# Fitting a nanobody to the loops of a cupin protein

The surface this nanobody covers is made mostly of loops, joined by stretches from both ends of the target chain. It mixes exposed hydrophobic side chains with charged residues and backbone groups open to hydrogen bonding. The target is a cupin type-2 domain-containing protein from Alphaproteobacteria. Every structure and binding outcome here is a computed prediction, and none has been measured.

Target sequence: MMKAERRLQPVKDASHLYEVERRDRHAERPGFRISELQLSPTQTVPWHFHTNISDTFYVLEGEMRLFLQQPKEEVRLGVGQSYVAVAGRPHLVTNAGKSSLTFLILQGVGEYDYVPLV

Starting nanobody: QVQLVESGGGLVQPGGSLRLSCAASGFTISSYVMSWVRQAPGEGFEWVSSILEENTVYDGDSAKGRFTTSRDDAKNTLYLQMSNLQPEDTGVYYCATPSGEDDPDLTQSWGQGTQVTVSS

Folding the sequences together gives this model.
Amino acid sequence: MMKAERRLQPVKDASHLYEVERRDRHAERPGFRISELQLSPTQTVPWHFHTNISDTFYVLEGEMRLFLQQPKEEVRLGVGQSYVAVAGRPHLVTNAGKSSLTFLILQGVGEYDYVPLV
Amino acid sequence: QVQLVESGGGLVQPGGSLRLSCAASGFTISSYVMSWVRQAPGEGFEWVSSILEENTVYDGDSAKGRFTTSRDDAKNTLYLQMSNLQPEDTGVYYCATPSGEDDPDLTQSWGQGTQVTVSS
């Protein structure tokens, strides 16, 4: 085998690409999944996009500071608020507060991937 | 051992240009996604651009129309040509390759950064 190197993803499982305080998968079916993530004040979901699916973020506890590009946008979400990062749109999830941020990510409809930019 | 070393930063006036370099060792740059990211003081990392092994470039909003990402496979070096620089472009610029599943050699794939300061 030639030295096989990683190509520009997408990858099918991003759980090992960044650290979180807690990750729970609530549902997963072909084309659809619901996960719950908990980030410390310094943890992030790094810049990435999804080729086919949209991320719907729904905040359960704390405050999210979501950065997006194409176009450039910054969104703050408190408990009970949601926002959609549509397919193809680069985004970065950060914790705006000093305590843990807990949120749902609803992902679909379509074939999941994760294209890391950072 | 994987190493990325950025260089070429400096102080420029608004409207100026800089060319950043990222020298890679310990792996073959053409076999990986390479990215430019930047960070202003007190802010998170902003994705600037990525280049794929087939030389397709994805540009972030800050790069479109002003920055050109390229690489020289023979020198194993990534470049960012920046033009029409503005004060909001000030920050530390890093080259990086995203972590890959089952490739532990890439878990340390960020450079130390090079400072770009745009000030009149």
């Amino acid at each position: 085998m030639m030295k096989a190197e990683r190509r520009l993803q997408p990858v099918k499982d991003a759980s090992h690409l960044y650290e979180v305080e807690r990750r729970d998968r609530h549902a997963e079916r072909p084309g659809f999944r619901i996960s719950e993530l908990q980030l410390s004040p310094t943890q992030t979901v790094p810049w990435h996009f999804h080729t086919n699916i949209s991320d719907t973020f729904y905040v359960l506890e704390g405050e999210m500071r979501l950065f997006l590009q194409q176009p450039k946008e910054e969104v703050r979400l408190g408990v009970g608020q949601s926002y959609v990062a549509v397919a193809g749109r680069p985004h970065l999830v950060t914790n705006a507060g000093k305590s843990s941020l807990t949120f749902l990510i609803l992902q679909g409809v379509g074939e999941y991937d994760y294209v890391p930019l950072v | 051992q994987v190493q990325l070393v950025e260089s070429g930063g400096g102080l420029v006036q608004p409207g100026g240009s800089l060319r950043l370099s990222c020298a890679a060792s310990g792996f073959t740059i053409s076999s990986y996604v390479m990215s430019w990211v930047r960070q202003a003081p007190g802010e998170g990392f902003e994705w600037v651009s990525s280049i794929l092994e087939e030389n397709t470039v994805y540009d972030g909003d800050s790069a479109k129309g002003r920055f050109t990402t390229s690489r020289d496979d023979a020198k194993n070096t990534l470049y960012l040509q920046m033009s029409n620089l503005q004060p909001e472009d000030t920050g530390v610029y890093y080259c990086a390759t995203p972590s890959g599943e089952d490739d532990p050699d890439l878990t340390q794939s960020w450079g130390q950064g090079t400072q770009v300061t745009v000030s009149s």

Residues are numbered sequentially along each chain, without an antibody numbering scheme.

At the start, the binder's framework makes much of the contact. Its W47 rests against target W47, P90, L117 and V118, while its E46 and D61 engage the target loop from Q69 to K72. Among the binder's variable loops, the CDRs, the first two reach target R6, R7 and L8.

Each trial mutates the binder and is compared with the parent sequence, the best design up to that point.

## Trial 1: Y32->E/S50->L/G100->Y/D103->E

Predicted affinity decreases sharply, and the binder can no longer be placed reliably. In the parent, Y32 of CDR1 lies against target R6, while S50, G100 and D103 only graze the target. Losing the ring or adding bulk at 50 and 100 could be responsible. The parent stays.

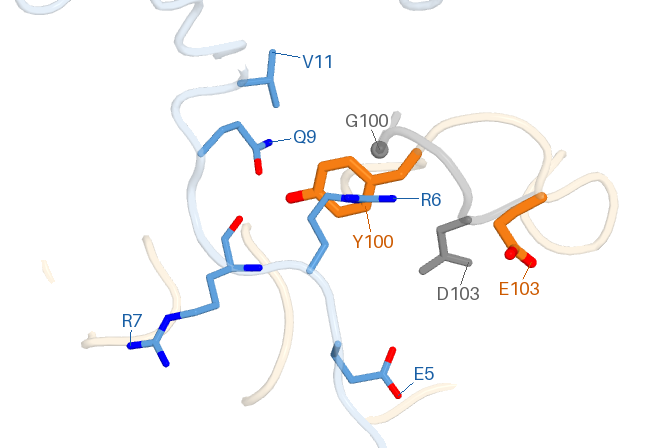
G100->Y and D103->E on the parent pose near target R6, R7 and V11, with old side chains gray, new ones orange and target residues blue. The close-ups each come from a single predicted structure, whose polar contacts are dashed; a bond that most other predictions lack is treated as absent in the text.

## Trial 2: Y32->M/E53->W/D59->E/E101->Y

These mutations bring a large decrease in predicted affinity, with no dependable pose. They remove both the Y32 ring beside target R6 and the acid that lets E53 of CDR2 pair with target R7. Either loss might matter, but the four changes cannot be separated, and none is kept.

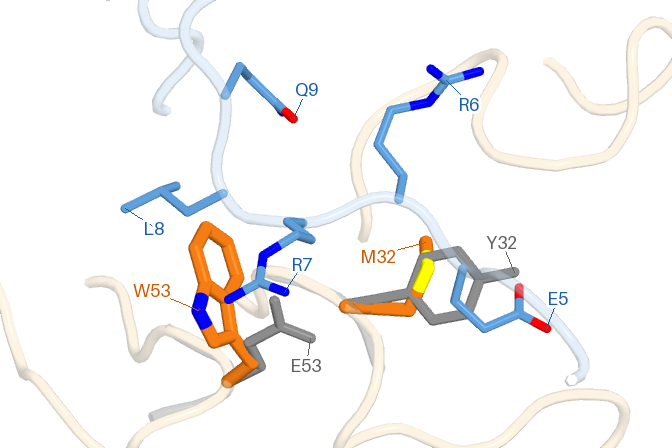
E53->W and Y32->M overlaid on the parent pose beside target R6, R7 and L8.

## Trial 3: Y32->L/P98->D

Predicted affinity decreases steeply, and the placement is uncertain. Besides removing the Y32 ring, this pair puts an acid where P98 of CDR3 brushes target P116, L117 and V118. Those hydrophobic residues would offer a charge little compensation for lost water. The parent stands.

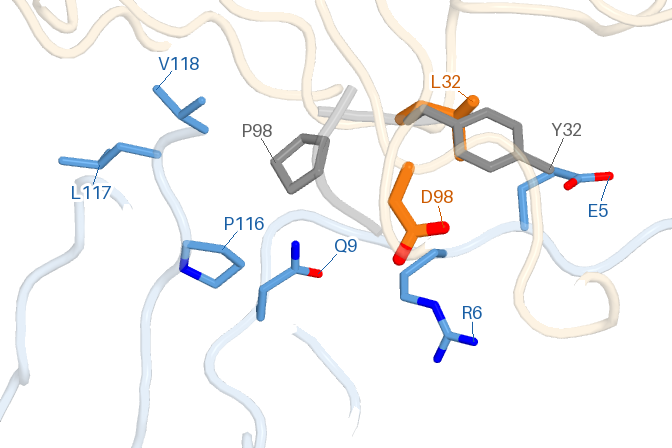
P98->D and Y32->L overlaid on the parent pose, with target R6 and P116 to V118.

## Trial 4: D59->G/P98->K

The result is a large decrease in predicted affinity, without a trustworthy pose. D59 bonds to target Q70 through its backbone, which glycine retains but makes more flexible. Lysine at 98, like aspartate, may be a poor neighbor for the target's hydrophobic tail. Both mutations are dropped.

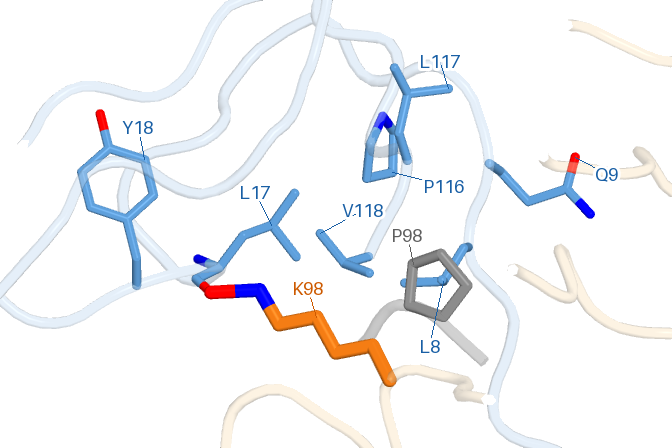
P98->K near target L17, P116, L117 and V118.

## Trial 5: S35->R/Y58->L/D59->E/G100->R

Predicted affinity decreases greatly, and no clear binding arrangement emerges. In the parent, S35 of CDR1 hydrogen-bonds to the backbone of target L117, and Y58 of CDR2 covers target L8 and F49. Arginine may be too long for the first role and leucine too small for the second. The parent remains.

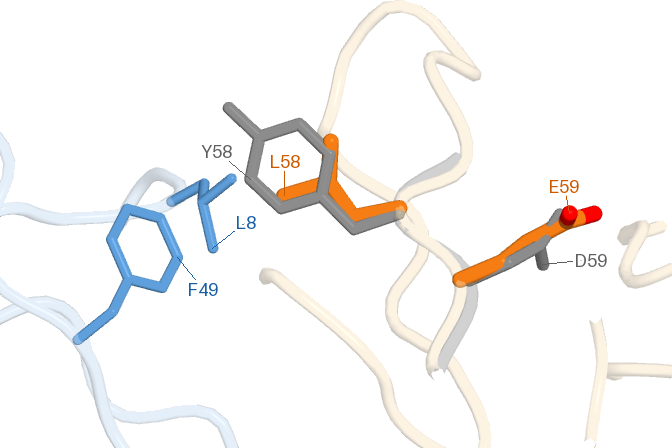
Y58->L and D59->E overlaid on the parent pose by target L8 and F49.

## Trial 6: S31->D/T107->R

Predicted affinity increases. S31 of CDR1 only skims target E5 to R7, whereas D31 rests against target A4 and makes a backbone-to-backbone hydrogen bond with target R7. An acid may suit this arginine-rich stretch, although no new salt bridge appears. Position 107 in CDR3 has no stable contact before or after.

Elsewhere, binder W47 gains target Q69, P98 settles against target L117, and Y58 leaves target L8. Neither mutation can be credited alone, and both enter the parent sequence.

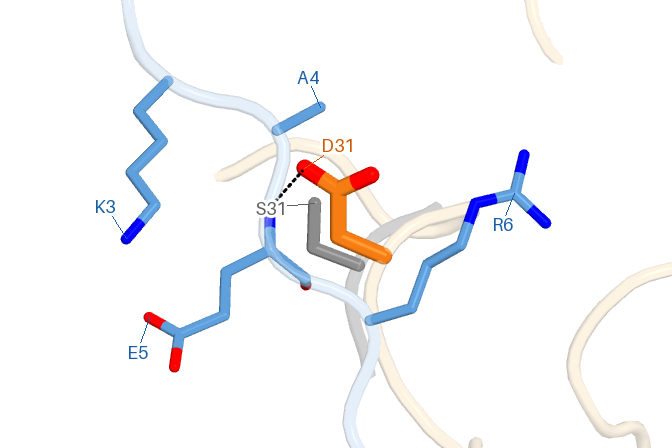
S31->D beside target K3, A4, E5 and R6.

## Trial 7: L52->F/E53->P/S99->G/Q108->K

This set increases predicted affinity. In the current parent, L52 of CDR2 has no lasting contact, but F52 lies against target V115 and L117. A broad ring plausibly covers these hydrophobic side chains better than leucine can.

P53 gives up only a faint touch on target L8, G99 loses the serine's hydrogen bonds to target V118, and K108 stays peripheral. Meanwhile S50 gains a hydrogen bond to the backbone of target L117 and E101 meets target V11, as the contacts that W47 and P98 gained in trial 6 recede. F52 is an attractive explanation, though it is not isolated. All four mutations are carried forward.

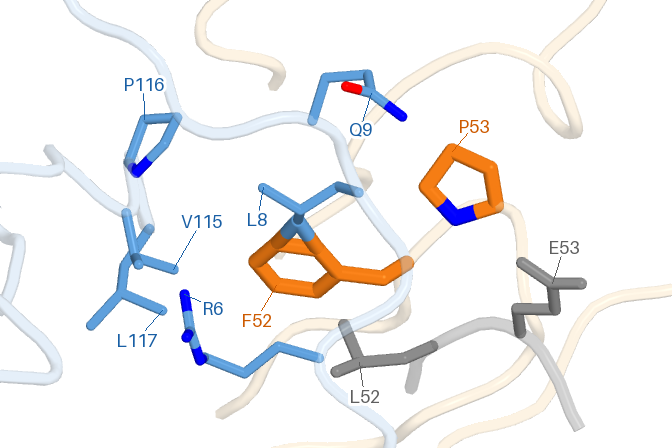
L52->F and E53->P with target L8, V115, P116 and L117.

## Trial 8: E54->I/D102->Y

Here predicted affinity decreases. I54 loses the glutamate's light touch on target L8. In CDR3, Y102 keeps the aspartate's contact with target H16 and adds a backbone hydrogen bond to target R6. These contacts do not explain the decrease, and the parent is retained.

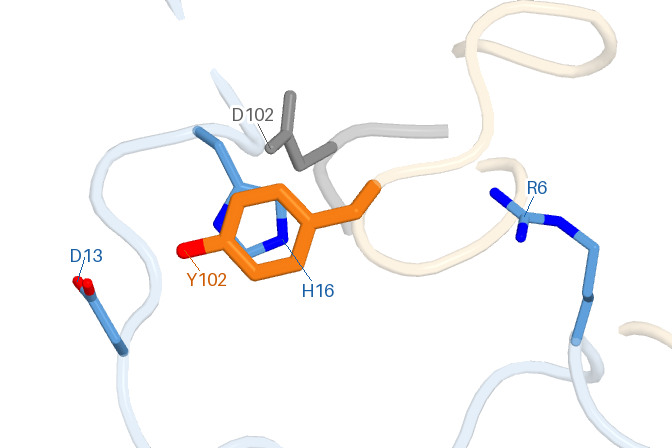
D102->Y near target R6, D13 and H16.

## Trial 9: V33->L/S35->N/F52->I/D102->S

A large decrease in predicted affinity follows, and the pose becomes unreliable. Binder positions 33, 35 and 52 all adjoin target L117, so that pocket is reshaped from several sides. Enlarging the first two while removing the ring may spoil the fit. Nothing is kept.

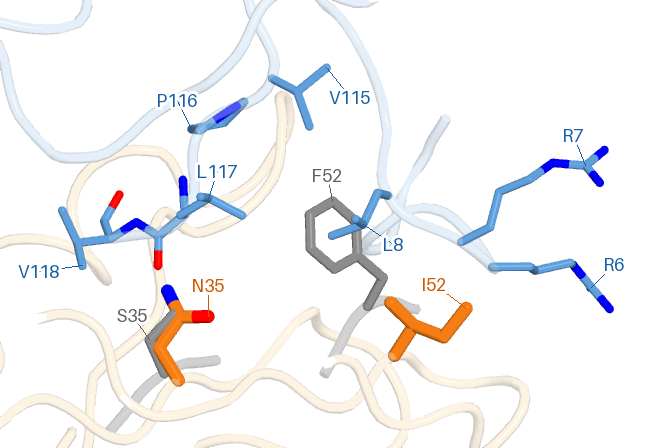
F52->I and S35->N around target L8 and V115 to V118.

## Trial 10: V33->I/S50->P/Y58->K/D59->M

Predicted affinity decreases markedly, and the binder shifts. P50 cannot donate the serine's hydrogen bond to target L117, and K58 loses the ring's contact with target F49. I33 reaches target L8, and M59 trades a backbone bond with target Q70 for contact with target F49 and P90. These gains apparently fail to offset the losses, which include F52 leaving target V115 and the framework's V37 and W47 leaving target V118. The parent stays.

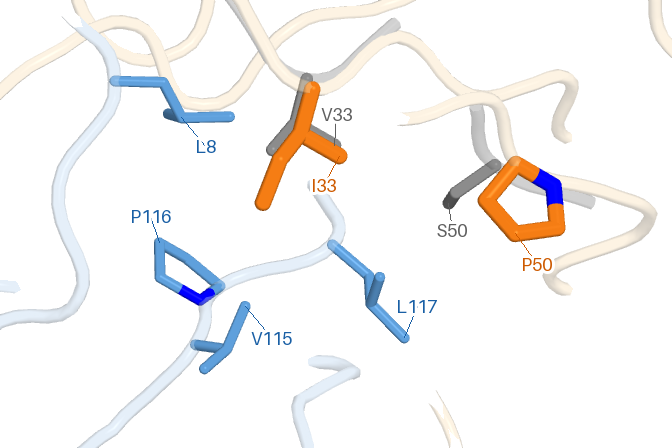
V33->I and S50->P near target L8 and V115 to L117, with the parent overlaid on the new pose.

## Trial 11: S35->H/S50->R/F52->M/Y58->K

Predicted affinity decreases sharply, leaving no credible pose. Both binder serines that bond to the backbone of target L117 become bulky, and both CDR2 rings become flexible chains. Crowding and lost hydrophobic contact are each plausible causes. The variant is set aside.

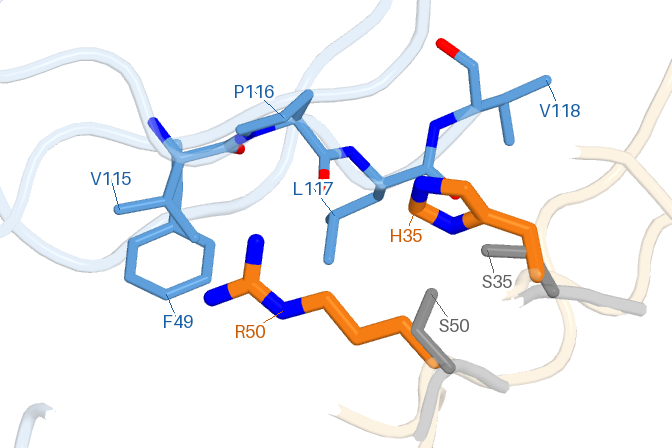
S35->H and S50->R overlaid on the parent pose by target F49 and V115 to V118.

## Trial 12: F52->L/D102->S

With this pair, predicted affinity decreases greatly. L52 fails to hold target V115 and L117 as the ring does. S102 releases target H16, although binder E101 picks that residue up. Because H16 is still covered, the lost ring is the likelier cause, but this remains an inference. The parent is unchanged.

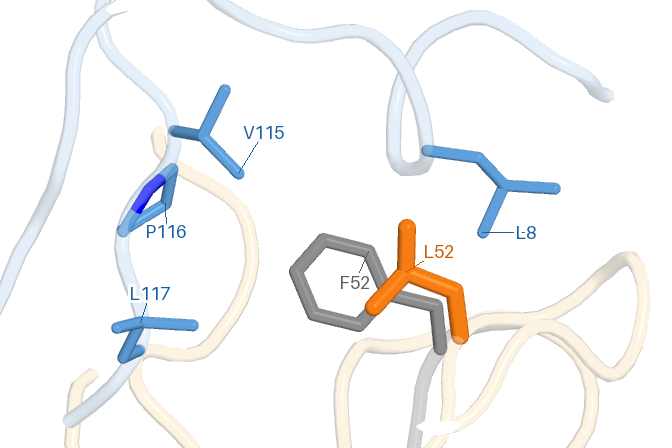
F52->L beside target L8, V115, P116 and L117.

## Trial 13: F52->L/E54->V/G100->R/D102->Y

The decrease in predicted affinity is large. L52 again loses target V115 and L117, V54 makes no lasting contact, and Y102 only grazes target H16. R100 also brings a positive charge close to target R6, where repulsion is likely. Binder Y58 gains target L117, but the variant is not kept.

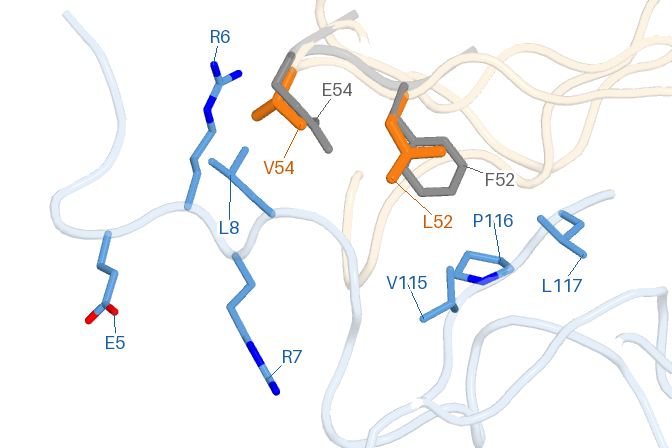
F52->L and E54->V with target R6 to L8 and V115 to L117.

## Trial 14: S35->T/Y58->F

Predicted affinity is about the same. T35 preserves the hydrogen bond to the backbone of target L117 and adds close contact with that residue. F58 still meets target F49 and also reaches target Q70 and P90. Against this, binder V37 and W47 lose target V118, and S50 loses its hydrogen bond. Keeping a small hydroxyl at 35 and a ring at 58 appears to be tolerated, but the parent stays.

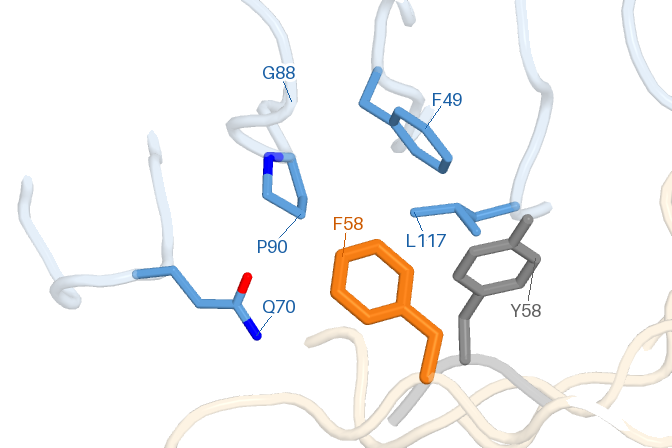
Y58->F among target F49, Q70 and P90.

## Trial 15: F52->L/P98->D/R107->T/K108->Q

Predicted affinity decreases steeply, and the pose is unresolved. The parent's R107 and K108 touch the target only lightly, whereas F52 and P98 together cover target V115 to V118. Removing the ring and putting a charge against that tail seem the more probable causes. The mutations are discarded.

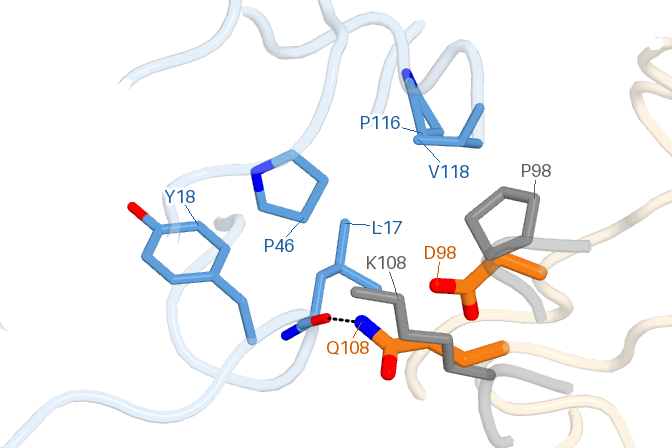
P98->D and K108->Q near target L17, P46, P116 and V118.

## Trial 16: E101->P/D102->E

This pair leaves predicted affinity essentially level. E101 in the parent contacts target V11 and bonds to the backbone of target D13. P101 instead takes over target H16, which E102 releases, while binder R107 and K108 form salt bridges with target E19. CDR3 seems able to exchange one set of contacts for another along this edge. The parent is retained.

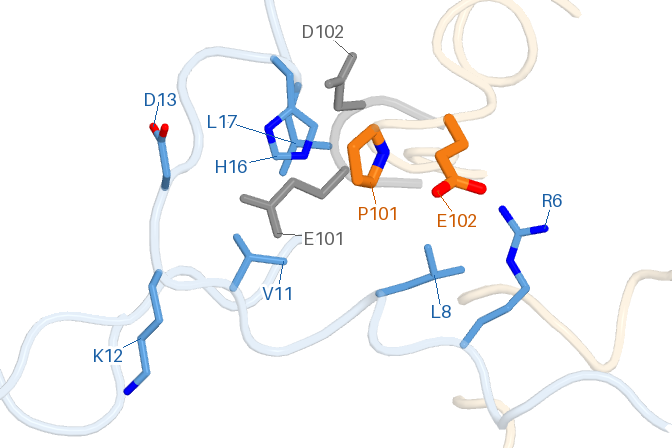
E101->P and D102->E beside target V11, D13, H16 and L17.

## Trial 17: S35->N/S50->N/G100->T/K108->E

Predicted affinity decreases heavily, and no reliable pose is found. Asparagine can donate hydrogen bonds, but it may not fit where the two serines meet the backbone of target L117. T100 and E108 also add bulk and reverse a charge near target L17, so the cause is uncertain. None is kept.

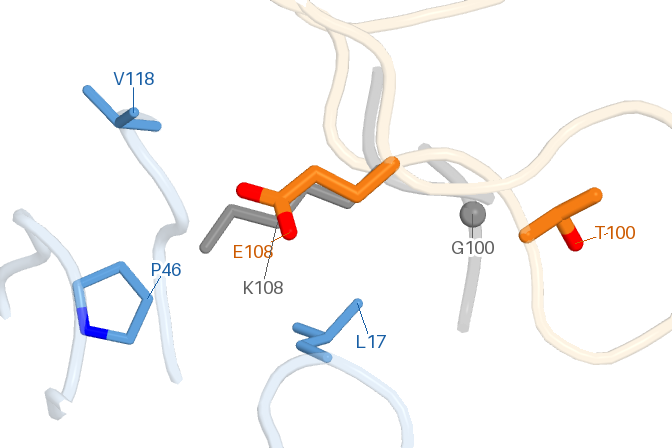
K108->E and G100->T overlaid on the parent pose near target L17, P46 and V118.

## Trial 18: F52->M/T56->K/D59->Y/G100->D

The outcome is a large decrease in predicted affinity. M52 merely brushes target V115 to L117, position 56 remains out of contact, and Y59 keeps the backbone bond to target Q70. D100 gains a salt bridge with target R6, yet that apparently cannot make up for the other changes, notably the missing ring. The parent stands.

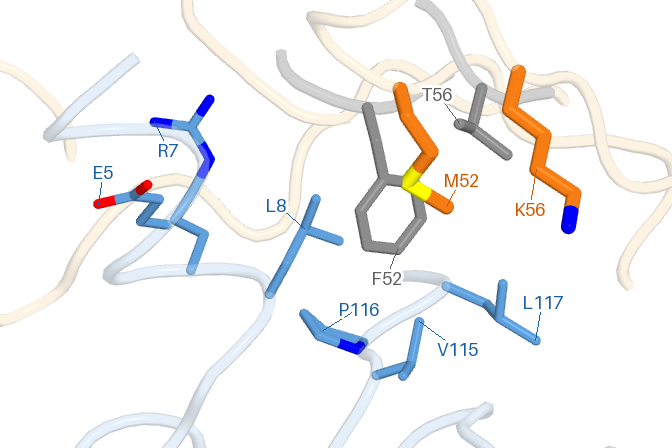
F52->M and T56->K with target R7, L8 and V115 to L117.

## Trial 19: V33->I/S50->G/F52->Y/R107->G

Predicted affinity decreases substantially. Y52 keeps target V115 and bonds to the backbone of target P116, but loses close contact with target L117. G50 has no hydroxyl to bond to L117 either. I33 gains target L8 and P116, G107 loses a faint touch on target H16, and E101 moves from target V11 to H16. A looser hold on L117 may explain the result, and the parent stays.

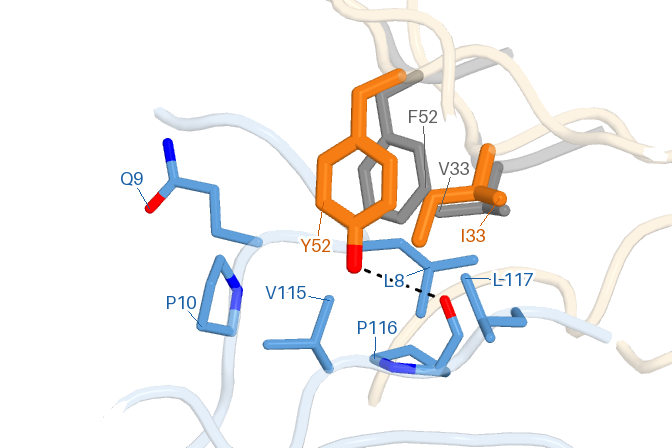
F52->Y and V33->I near target L8, V115, P116 and L117.

## What this target asks of a binder

The best design comes from trial 7 and carries S31->D/L52->F/E53->P/S99->G/T107->R/Q108->K. Its interface is predicted with confidence, and its predicted affinity is far above that of the start.

Final nanobody: QVQLVESGGGLVQPGGSLRLSCAASGFTISDYVMSWVRQAPGEGFEWVSSIFPENTVYDGDSAKGRFTTSRDDAKNTLYLQMSNLQPEDTGVYYCATPGGEDDPDLRKSWGQGTQVTVSS

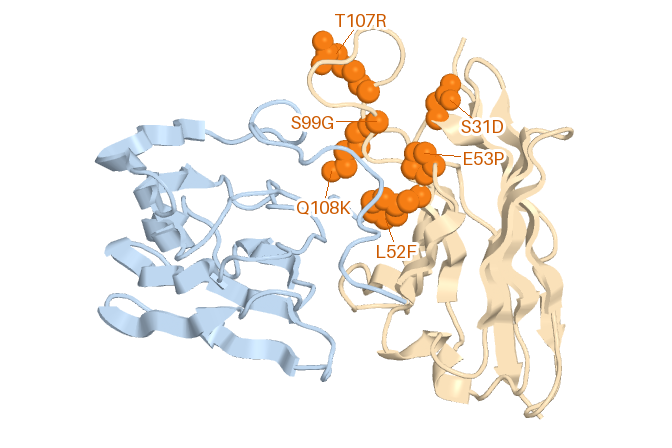
The whole final complex, with the target pale blue, the binder pale orange and side chains that differ from the start as orange spheres.

The predictions favor enclosing the target's tail, V115 to V118. Binder F52, P98, V37, W47 and W110 supply hydrophobic contact, while S35 and S50 hydrogen-bond to the backbone of target L117. Phenylalanine is the favored residue at 52, and small hydroxyl side chains suit 35 and 50, with threonine tolerated at 35.

Next to this patch, the models favor a ring at binder position 58, tyrosine or phenylalanine, against target F49. Binder E46, D59, D61 and K64 engage target Q69 to K72, although these contacts are mostly untested by mutation. Binder positions 101 and 102, facing target V11 to H16, appear more adaptable.

The predictions argue against bulk at binder positions 35 and 50, charge at 98, removing the rings at 52 and 58, and replacing G100. Because mutations always come in groups, these preferences are inferred from recurring patterns. An extra hydrogen bond or salt bridge at the rim does not by itself ensure higher predicted affinity.